# Binding the strands and loops of a putative methyltransferase

This site mixes two kinds of chemistry. The target's Val60, Ile71, Val72, Pro79 and Phe80 offer nonpolar surface, while its Glu67, Asp70, Asp77 and Lys81 carry charge. A binder has to cover the first group without stripping water from the second and leaving it unpaired.

The target is a putative methyltransferase from Pseudomonadota, possibly a single domain of it: MLDMPALKKFFHADTWRQSIDRFPLSGMALVDTVNQLQPRVVVDVGCGFNPFKGKIRNLVGIDIVNEHADIVCDLHDAPFKAESVDVALALGSINFGTEQHILDALAVVSRWLVPGGRLFMRGNPGQSVDPSVPIFPWSAQRVQDYGSRVGLALGGEVREETLIDAWDKPIRRLFWSYAKVGA

The starting design is a helical minibinder of 72 residues: PVRIRDMSPKILRALRRALRAYEEFGLDAAGVLKALYDSIPNPDFRRIVRRLAREGLTAEEILAVIYREVFA

Predicted structure:
């Protein structure tokens, strides 16, 4: 079981900065891509300060703690009906706990997606240094494997980037997308 | 008795955001109500929601009551 109180505390801490200054390039590059799909419903899972609101059309931001979300909730409790979401974003938010926690989260999002719907993801391939917030180490192999187990097909290449954090340290991130099988 | 319309601006903004999304995108009413109940740590808000549920209102009806309070 993912320790929800520990995650909420982590995302409330002063060490969690507003994401737009730290992650704008990786997230903001998706605005045109997503809008070109002309989605009727977009869900930003773990939206933080909801920086895509007003930029990506028809967006509902959800977050476990941040009041700038449209709905503050755990994704497992999110109020989206099956096959009602055209695009979902999970840009660092499905990255905590065990393999089963990751698979369960992906299954929830997969259930929301219409056939042919898209899930755009960013993952951290590193290990957690804080045992109360266990980062799950994504890899290209896991991207392929986990998608197939929850009815999501890889929508292109898994792309790795090395970014520089606010402390001038290199950080690695994986970027990929899925398409909901059964279109 | 405390009214939802007289709650803090922070609470009213949270209610309005969720209710706009609910209305615009046809979200699951029970899920929206649960999210609001769990995320707003105000005991008076939670007490009002529990009272309305005990009176037999559905999630849709409870959200309609809240809507009228925050958008009136």
């Amino acid at each position: 079981m993912l320790d929800m109180p520990a995650l909420k505390k982590f995302f409330h801490a002063d060490t969690w900065r507003q994401s737009i200054d730290r992650f704008p390039l990786s997230g903001m590059a998706l605005v045109d891509t997503v809008n070109q799909l002309q989605p009727r419903v977009v869900v930003d899972v773990g939206c933080g300060f909801n920086p895509f609101k007003g930029k990506i059309r028809n967006l509902v931001g959800i977050d476990i703690v941040n009041e700038h979300a449209d709905i503050v909730c755990d994704l497992h409790d999110a109020p989206f009906k099956a096959e009602s979401v055209d695009v979902a974003l999970a840009l660092g938010s499905i990255n905590f706990g065990t393999e089963q926690h990751i698979l369960d989260a992906l299954a929830v999002v997969s259930r929301w997606l219409v056939p042919g719907g898209r899930l755009f993801m960013r993952g951290n391939p590193g290990q957690s240094v804080d045992p109360s917030v266990p980062i799950f180490p994504w890899s290209a192999q896991r991207v392929q494997d986990y998608g197939s187990r929850v009815g999501l097909a890889l929508g292109g290449e898994v792309r790795e980037e090395t970014l520089i954090d606010a402390w001038d340290k290199p950080i690695r991130r994986l970027f990929w997308s899925y398409a909901k099988v059964g279109a | 008795p405390v009214r939802i319309r007289d709650m803090s601006p922070k609470i009213l903004r949270a209610l309005r955001r969720a209710l706009r999304a609910y209305e615009e995108f046809g979200l699951d009413a029970a899920g929206v109500l649960k999210a609001l109940y769990d995320s707003i740590p105000n005991p008076d808000f939670r007490r009002i929601v529990r009272r309305l549920a005990r009176e037999g209102l559905t999630a849709e009806e409870i959200l309609a009551v809240i809507y009228r309070e925050v958008f009136a």

All structures and outcomes here are a model's predictions, and none is a laboratory measurement. Each round mutates the best binder so far, called the template, and is compared with it.

## Round 1: Lys10 to Arg, Ala14 to Arg, Phe25 to His

In the binder's first helix, Lys10 forms a salt bridge with the target's Glu67, Ala14 has no steady partner, and Phe25 rests against the target's Asn58 and Val60.

Predicted binding is stronger, and this variant becomes the template. Arg10 and His25 keep their predecessors' contacts, while Arg14 adds another salt bridge to Glu67 and lies against the target's Val72. The binder's Leu27 also picks up the target's Ile71. Arginine's charged tip and long stem plausibly suit an acid beside a valine, though no mutation is tested alone.

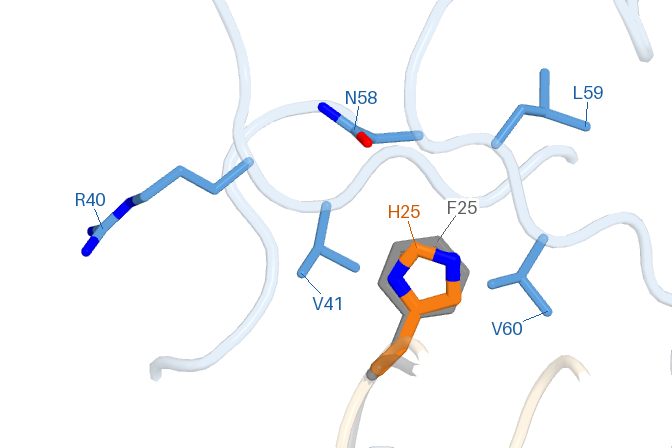
Phe25 to His near the target's Asn58 and Val60, with the old side chain gray, the new one orange and target residues blue. Only one of the repeated predictions is pictured each time, with dashes for its possible hydrogen bonds; the description keeps to bonds found in a majority of the models.

## Round 2: Arg46 to Gln, Arg54 to Gly

Both arginines sit in the binder's third helix, without steady target contact.

The pair gives stronger predicted binding and is carried forward. Neither new residue engages the target, so contacts do not explain the gain.

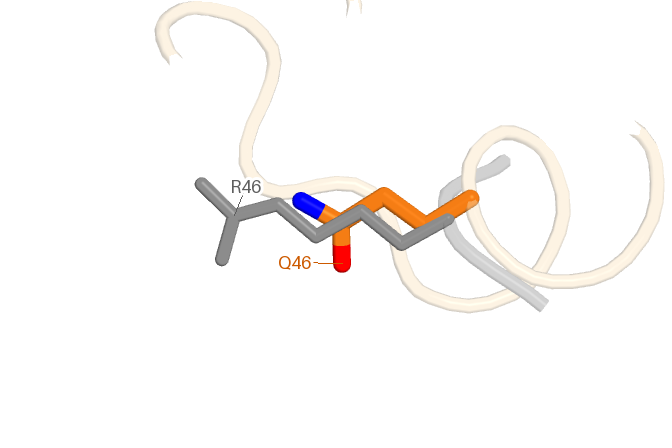
Arg46 to Gln, with no target residue close enough to draw.

## Round 3: Arg17 to His, Leu27 to Lys

Arg17, in the first helix, hydrogen-bonds to the backbone of the target's Glu67. Leu27, in the following loop, nestles against the target's Ile71, Pro79 and Phe80.

Predicted binding is much weaker, and the template stands. The model cannot place this binder with confidence. Histidine may be too short for the hydrogen bond, and lysine would bring charge into a nonpolar patch.

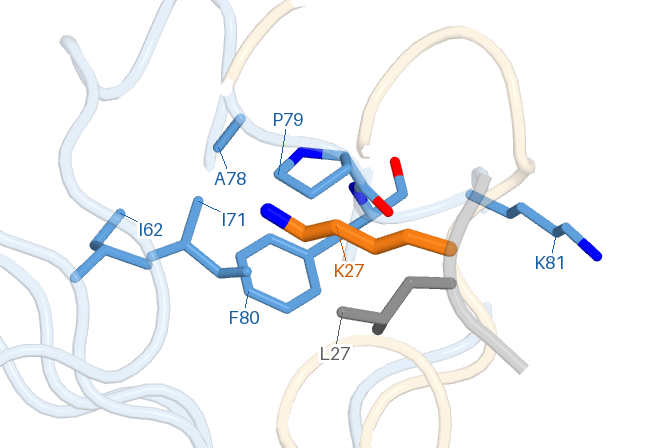
Leu27 to Lys, overlaid on the template's pose near the target's Ile71, Pro79 and Phe80.

## Round 4: Arg14 to His, Val32 to Thr

Arg14 pairs with the target's Glu67 and covers its Val72. Val32, in the second helix, leans on the target's Pro79.

The variant is dropped, with far weaker predicted binding. His14 keeps Val72 but loses Glu67, and Thr32 only grazes Pro79. Either the missing salt bridge or the hydroxyl replacing a methyl could be responsible.

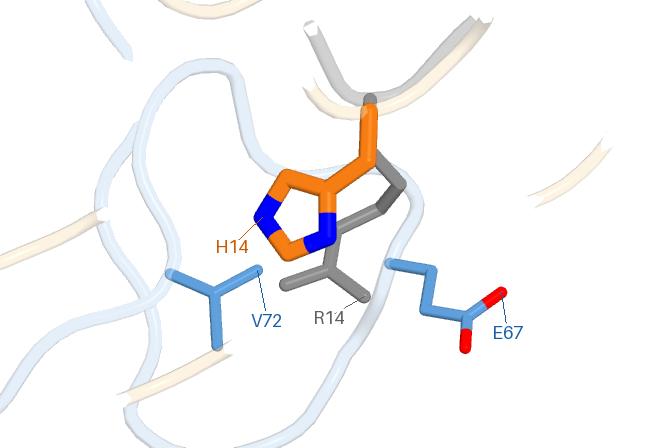
Arg14 to His beside the target's Glu67 and Val72.

## Round 5: Leu27 to Tyr, Ala35 to Val

Leu27 occupies the target's Ile71, Pro79 and Phe80 patch. Ala35, in the second helix, only brushes the target's Ile71, Val72 and Cys73.

Binding is predicted to be much weaker, so neither mutation is kept. No reliable arrangement emerges. Both side chains grow, and tyrosine's rigid ring and hydroxyl may fit poorly where leucine sat.

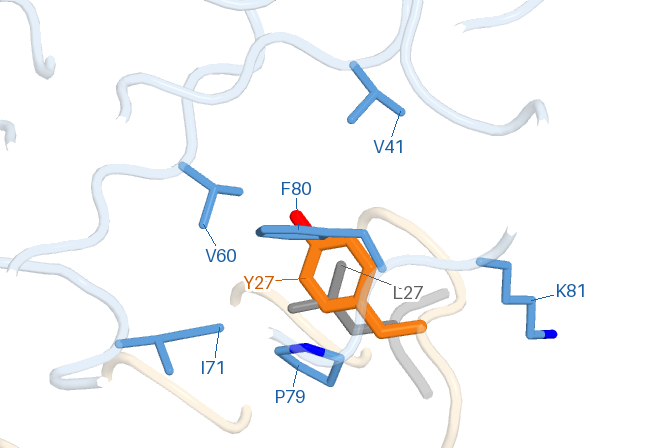
Leu27 to Tyr near the target's Val60, Ile71, Pro79 and Phe80.

## Round 6: Arg17 to Tyr, Val32 to Phe

Arg17 donates its hydrogen bond to the target's Glu67 backbone, and Val32 touches the target's Pro79.

Predicted binding weakens sharply, leaving the template in place. The docking is uncertain. Tyrosine lacks arginine's charge and flexibility, and phenylalanine may crowd the proline.

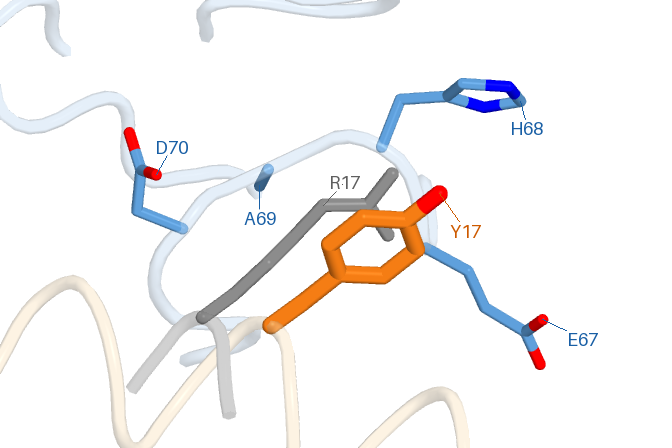
Arg17 to Tyr near the target's Glu67, His68 and Asp70.

## Round 7: Glu24 to Arg, Tyr67 to His

The binder's Glu24, in the first helix, and Tyr67, in the fourth, have no steady target partners.

Predicted binding is stronger, making this the new template. Neither replacement finds a partner either. The binder's Ala18 even loses a backbone hydrogen bond to the target's Asp70, and its Ala21 eases off the target's Val60. The contacts leave this gain unexplained.

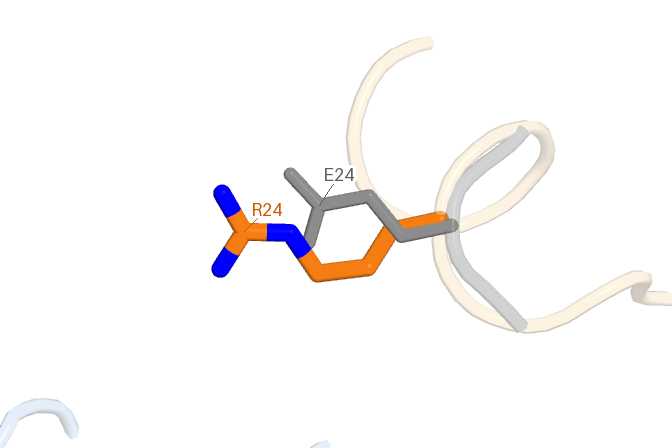
Glu24 to Arg, with no target residue within drawing range.

## Round 8: Arg14 to Lys, Ala35 to Arg, Ser39 to Asp

Arg14 spans the target's Glu67 and Val72. In the second helix, Ala35 skims the target's strand from Ile71 to Cys73, and Ser39 sits against Val72.

The result is far weaker predicted binding, and the template is retained. The binder adopts a different pose, in which none of the new residues holds a steady contact. Two added charges facing a largely nonpolar strand may displace it.

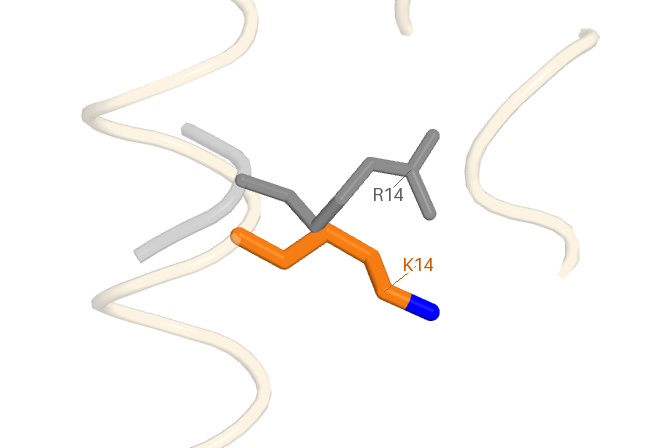
Arg14 to Lys, with the old binder overlaid on the new pose and no target residue close enough to draw.

## Round 9: His25 to Tyr, Ala35 to Val

His25 lies on the target's Asn58 and Val60, while Ala35 has only glancing contact with the target's Ile71, Val72 and Cys73.

Predicted binding is essentially unchanged, and the template stays. Tyr25 additionally reaches the target's Val41, and Val35 meets its Ile71, Cys73 and Asp77. The binder's Ala18 and Ala21 recover their contacts, and its Arg24 hydrogen-bonds to Asn58. However, the binder's Leu27 stops packing against Ile71, as does its Asp28 against the target's Pro79, so gains and losses may cancel. Valine's tolerance here points toward Tyr27 as the problem in round 5, although the template has since changed.

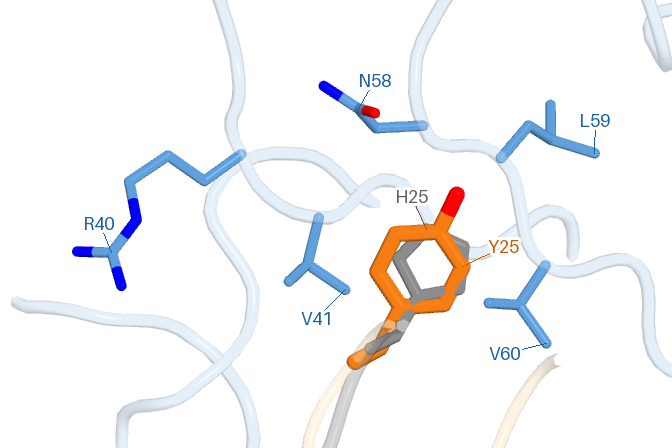
His25 to Tyr near the target's Val41, Asn58 and Val60.

## Round 10: Arg14 to Lys, Lys34 to Arg

Arg14 contacts the target's Glu67 and Val72. Lys34, in the second helix, now scarcely reaches the target's Asp77.

This pair is set aside because predicted binding is weaker. Lys14 keeps the Glu67 salt bridge but loses Val72, while Arg34 forms a salt bridge with Asp77. Taken with round 4, this suggests that position 14 benefits from holding both partners, as arginine does.

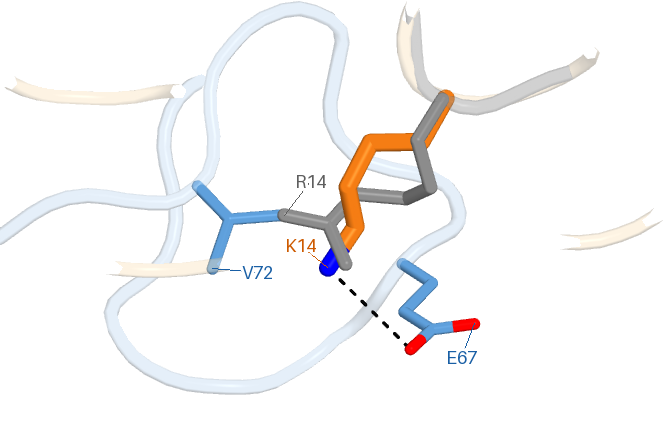
Arg14 to Lys beside the target's Glu67 and Val72.

## Round 11: Arg17 to Met, Leu27 to Pro

Besides bonding to the target's Glu67 backbone, Arg17 lies along its His68 and Asp70. Leu27 covers the target's Ile71, Pro79 and Phe80.

Much weaker binding is predicted, and the variant is discarded. Its position on the target is unresolved. Methionine's side chain cannot donate the hydrogen bond, and proline may both underfill the patch and distort the loop.

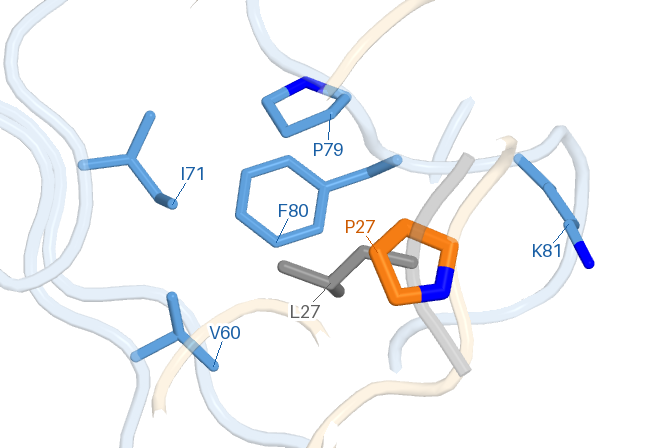
Leu27 to Pro, overlaid on the template's pose near the target's Ile71, Pro79 and Phe80.

## Round 12: Arg17 to Ser, Leu27 to Phe, Asp28 to Asn

Arg17 lines the target's Glu67, His68 and Asp70, and Leu27 fills the nonpolar patch. Its loop neighbor Asp28 touches the target's Pro79 and Lys81, with a backbone hydrogen bond to the proline.

Predicted binding is far weaker, so the template holds. Ser17 barely reaches Asp70, and Asn28 keeps Pro79 but loses Lys81. Phe27 retains leucine's partners and adds the target's Val60, while the binder's Ala21 and Arg24 gain contacts with the target's Val60 and Asn58, respectively. The losses at 17 and 28 may outweigh these additions.

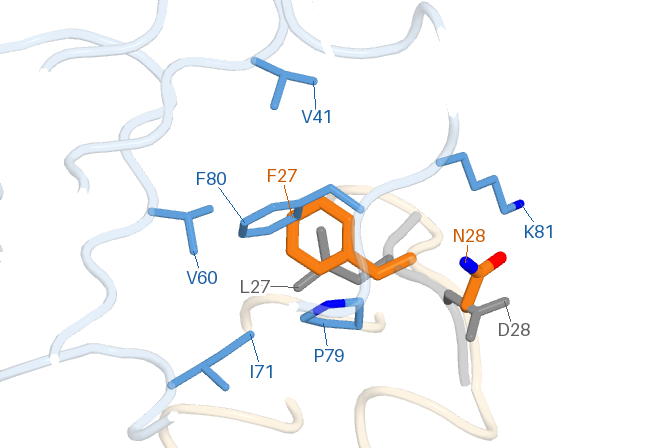
Leu27 to Phe and Asp28 to Asn near the target's Val60, Ile71, Pro79, Phe80 and Lys81.

## Round 13: Arg10 to Met, Val32 to Ile, Lys34 to Arg

Arg10 is salt-bridged to the target's Glu67, Val32 rests on its Pro79, and Lys34 just grazes its Asp77.

With predicted binding much weaker, none of these is adopted. The model settles on no convincing complex. Methionine cannot form the salt bridge, and even isoleucine's extra carbon may crowd Pro79.

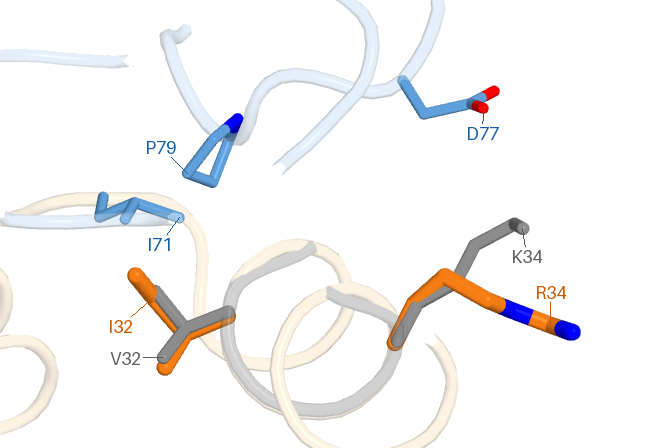
Val32 to Ile and Lys34 to Arg near the target's Ile71, Asp77 and Pro79.

## Round 14: Ala21 to Asp, Leu27 to Trp, Lys34 to Tyr

Ala21, in the first helix, lightly touches the target's Val60 and Asp70. Leu27 sits in the nonpolar patch, and Lys34 hovers near the target's Asp77.

Predicted binding again becomes far weaker, and the template remains. No trustworthy pose is found. Asp21 could repel Asp70, tryptophan may overfill the patch, and tyrosine removes a positive charge near Asp77.

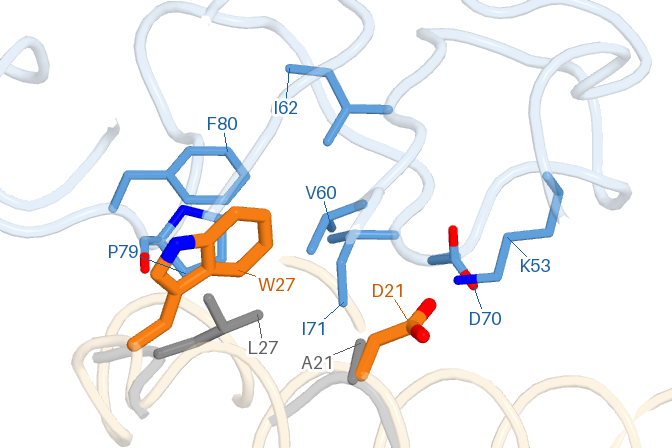
Leu27 to Trp and Ala21 to Asp, overlaid on the template's pose near the target's Val60, Asp70, Ile71 and Phe80.

## Round 15: Arg14 to Phe, Asp28 to Ser

Arg14 engages the target's Glu67 and Val72, and Asp28 its Pro79 and Lys81.

The pair yields much weaker predicted binding and is not kept. The binder's placement is doubtful. Each mutation removes a charge that complements a nearby target residue, which may explain the drop.

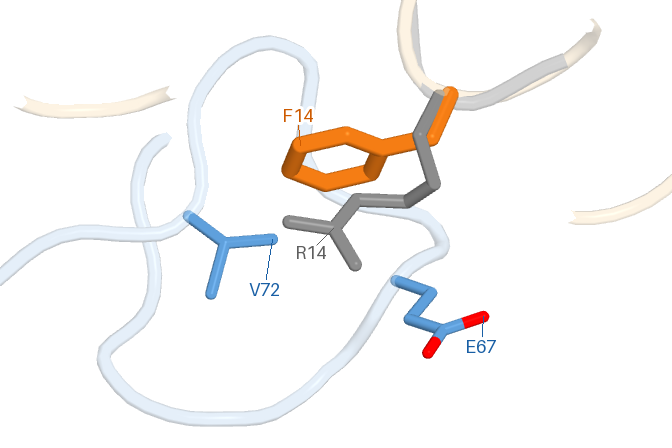
Arg14 to Phe, overlaid on the template's pose beside the target's Glu67 and Val72.

## The resulting design

The best design combines rounds 1, 2 and 7. Its modelled interface is confident, and its predicted binding is far stronger than the starting design's.

Its sequence is: PVRIRDMSPRILRRLRRALRAYERHGLDAAGVLKALYDSIPNPDFQRIVRRLAGEGLTAEEILAVIHREVFA

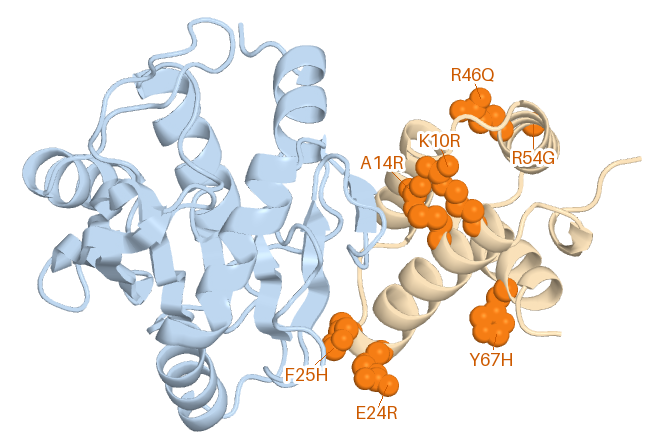
The final complex, with the target pale blue, the binder pale orange and side chains that differ from the start as orange spheres.

## What this target wants

The predictions favor long, positive side chains around the target's Glu67. The binder's Arg10 and Arg14 form salt bridges with it, Arg14 also covers the target's Val72, and Arg17 bonds to the Glu67 backbone.

At the nonpolar surface, they favor modest aliphatic residues: the binder's Leu27 against Ile71, Pro79 and Phe80, and its Val32 against Pro79. Binder position 25 accepts several aromatic rings over the target's Asn58 and Val60. The binder's Gly26 and Asp28 secure its loop through backbone hydrogen bonds to the target's Lys81 and Pro79, respectively, and its small Ser39 sits against Val72.

The predictions disfavor replacing Arg14, Arg17, Leu27 or Val32, removing the charge at 10 or 28, and adding charge at 21, 35 or 39. Because mutations always come in groups, these preferences are inferences. Extra contacts alone do not ensure stronger predicted binding, and positions that make none can still matter.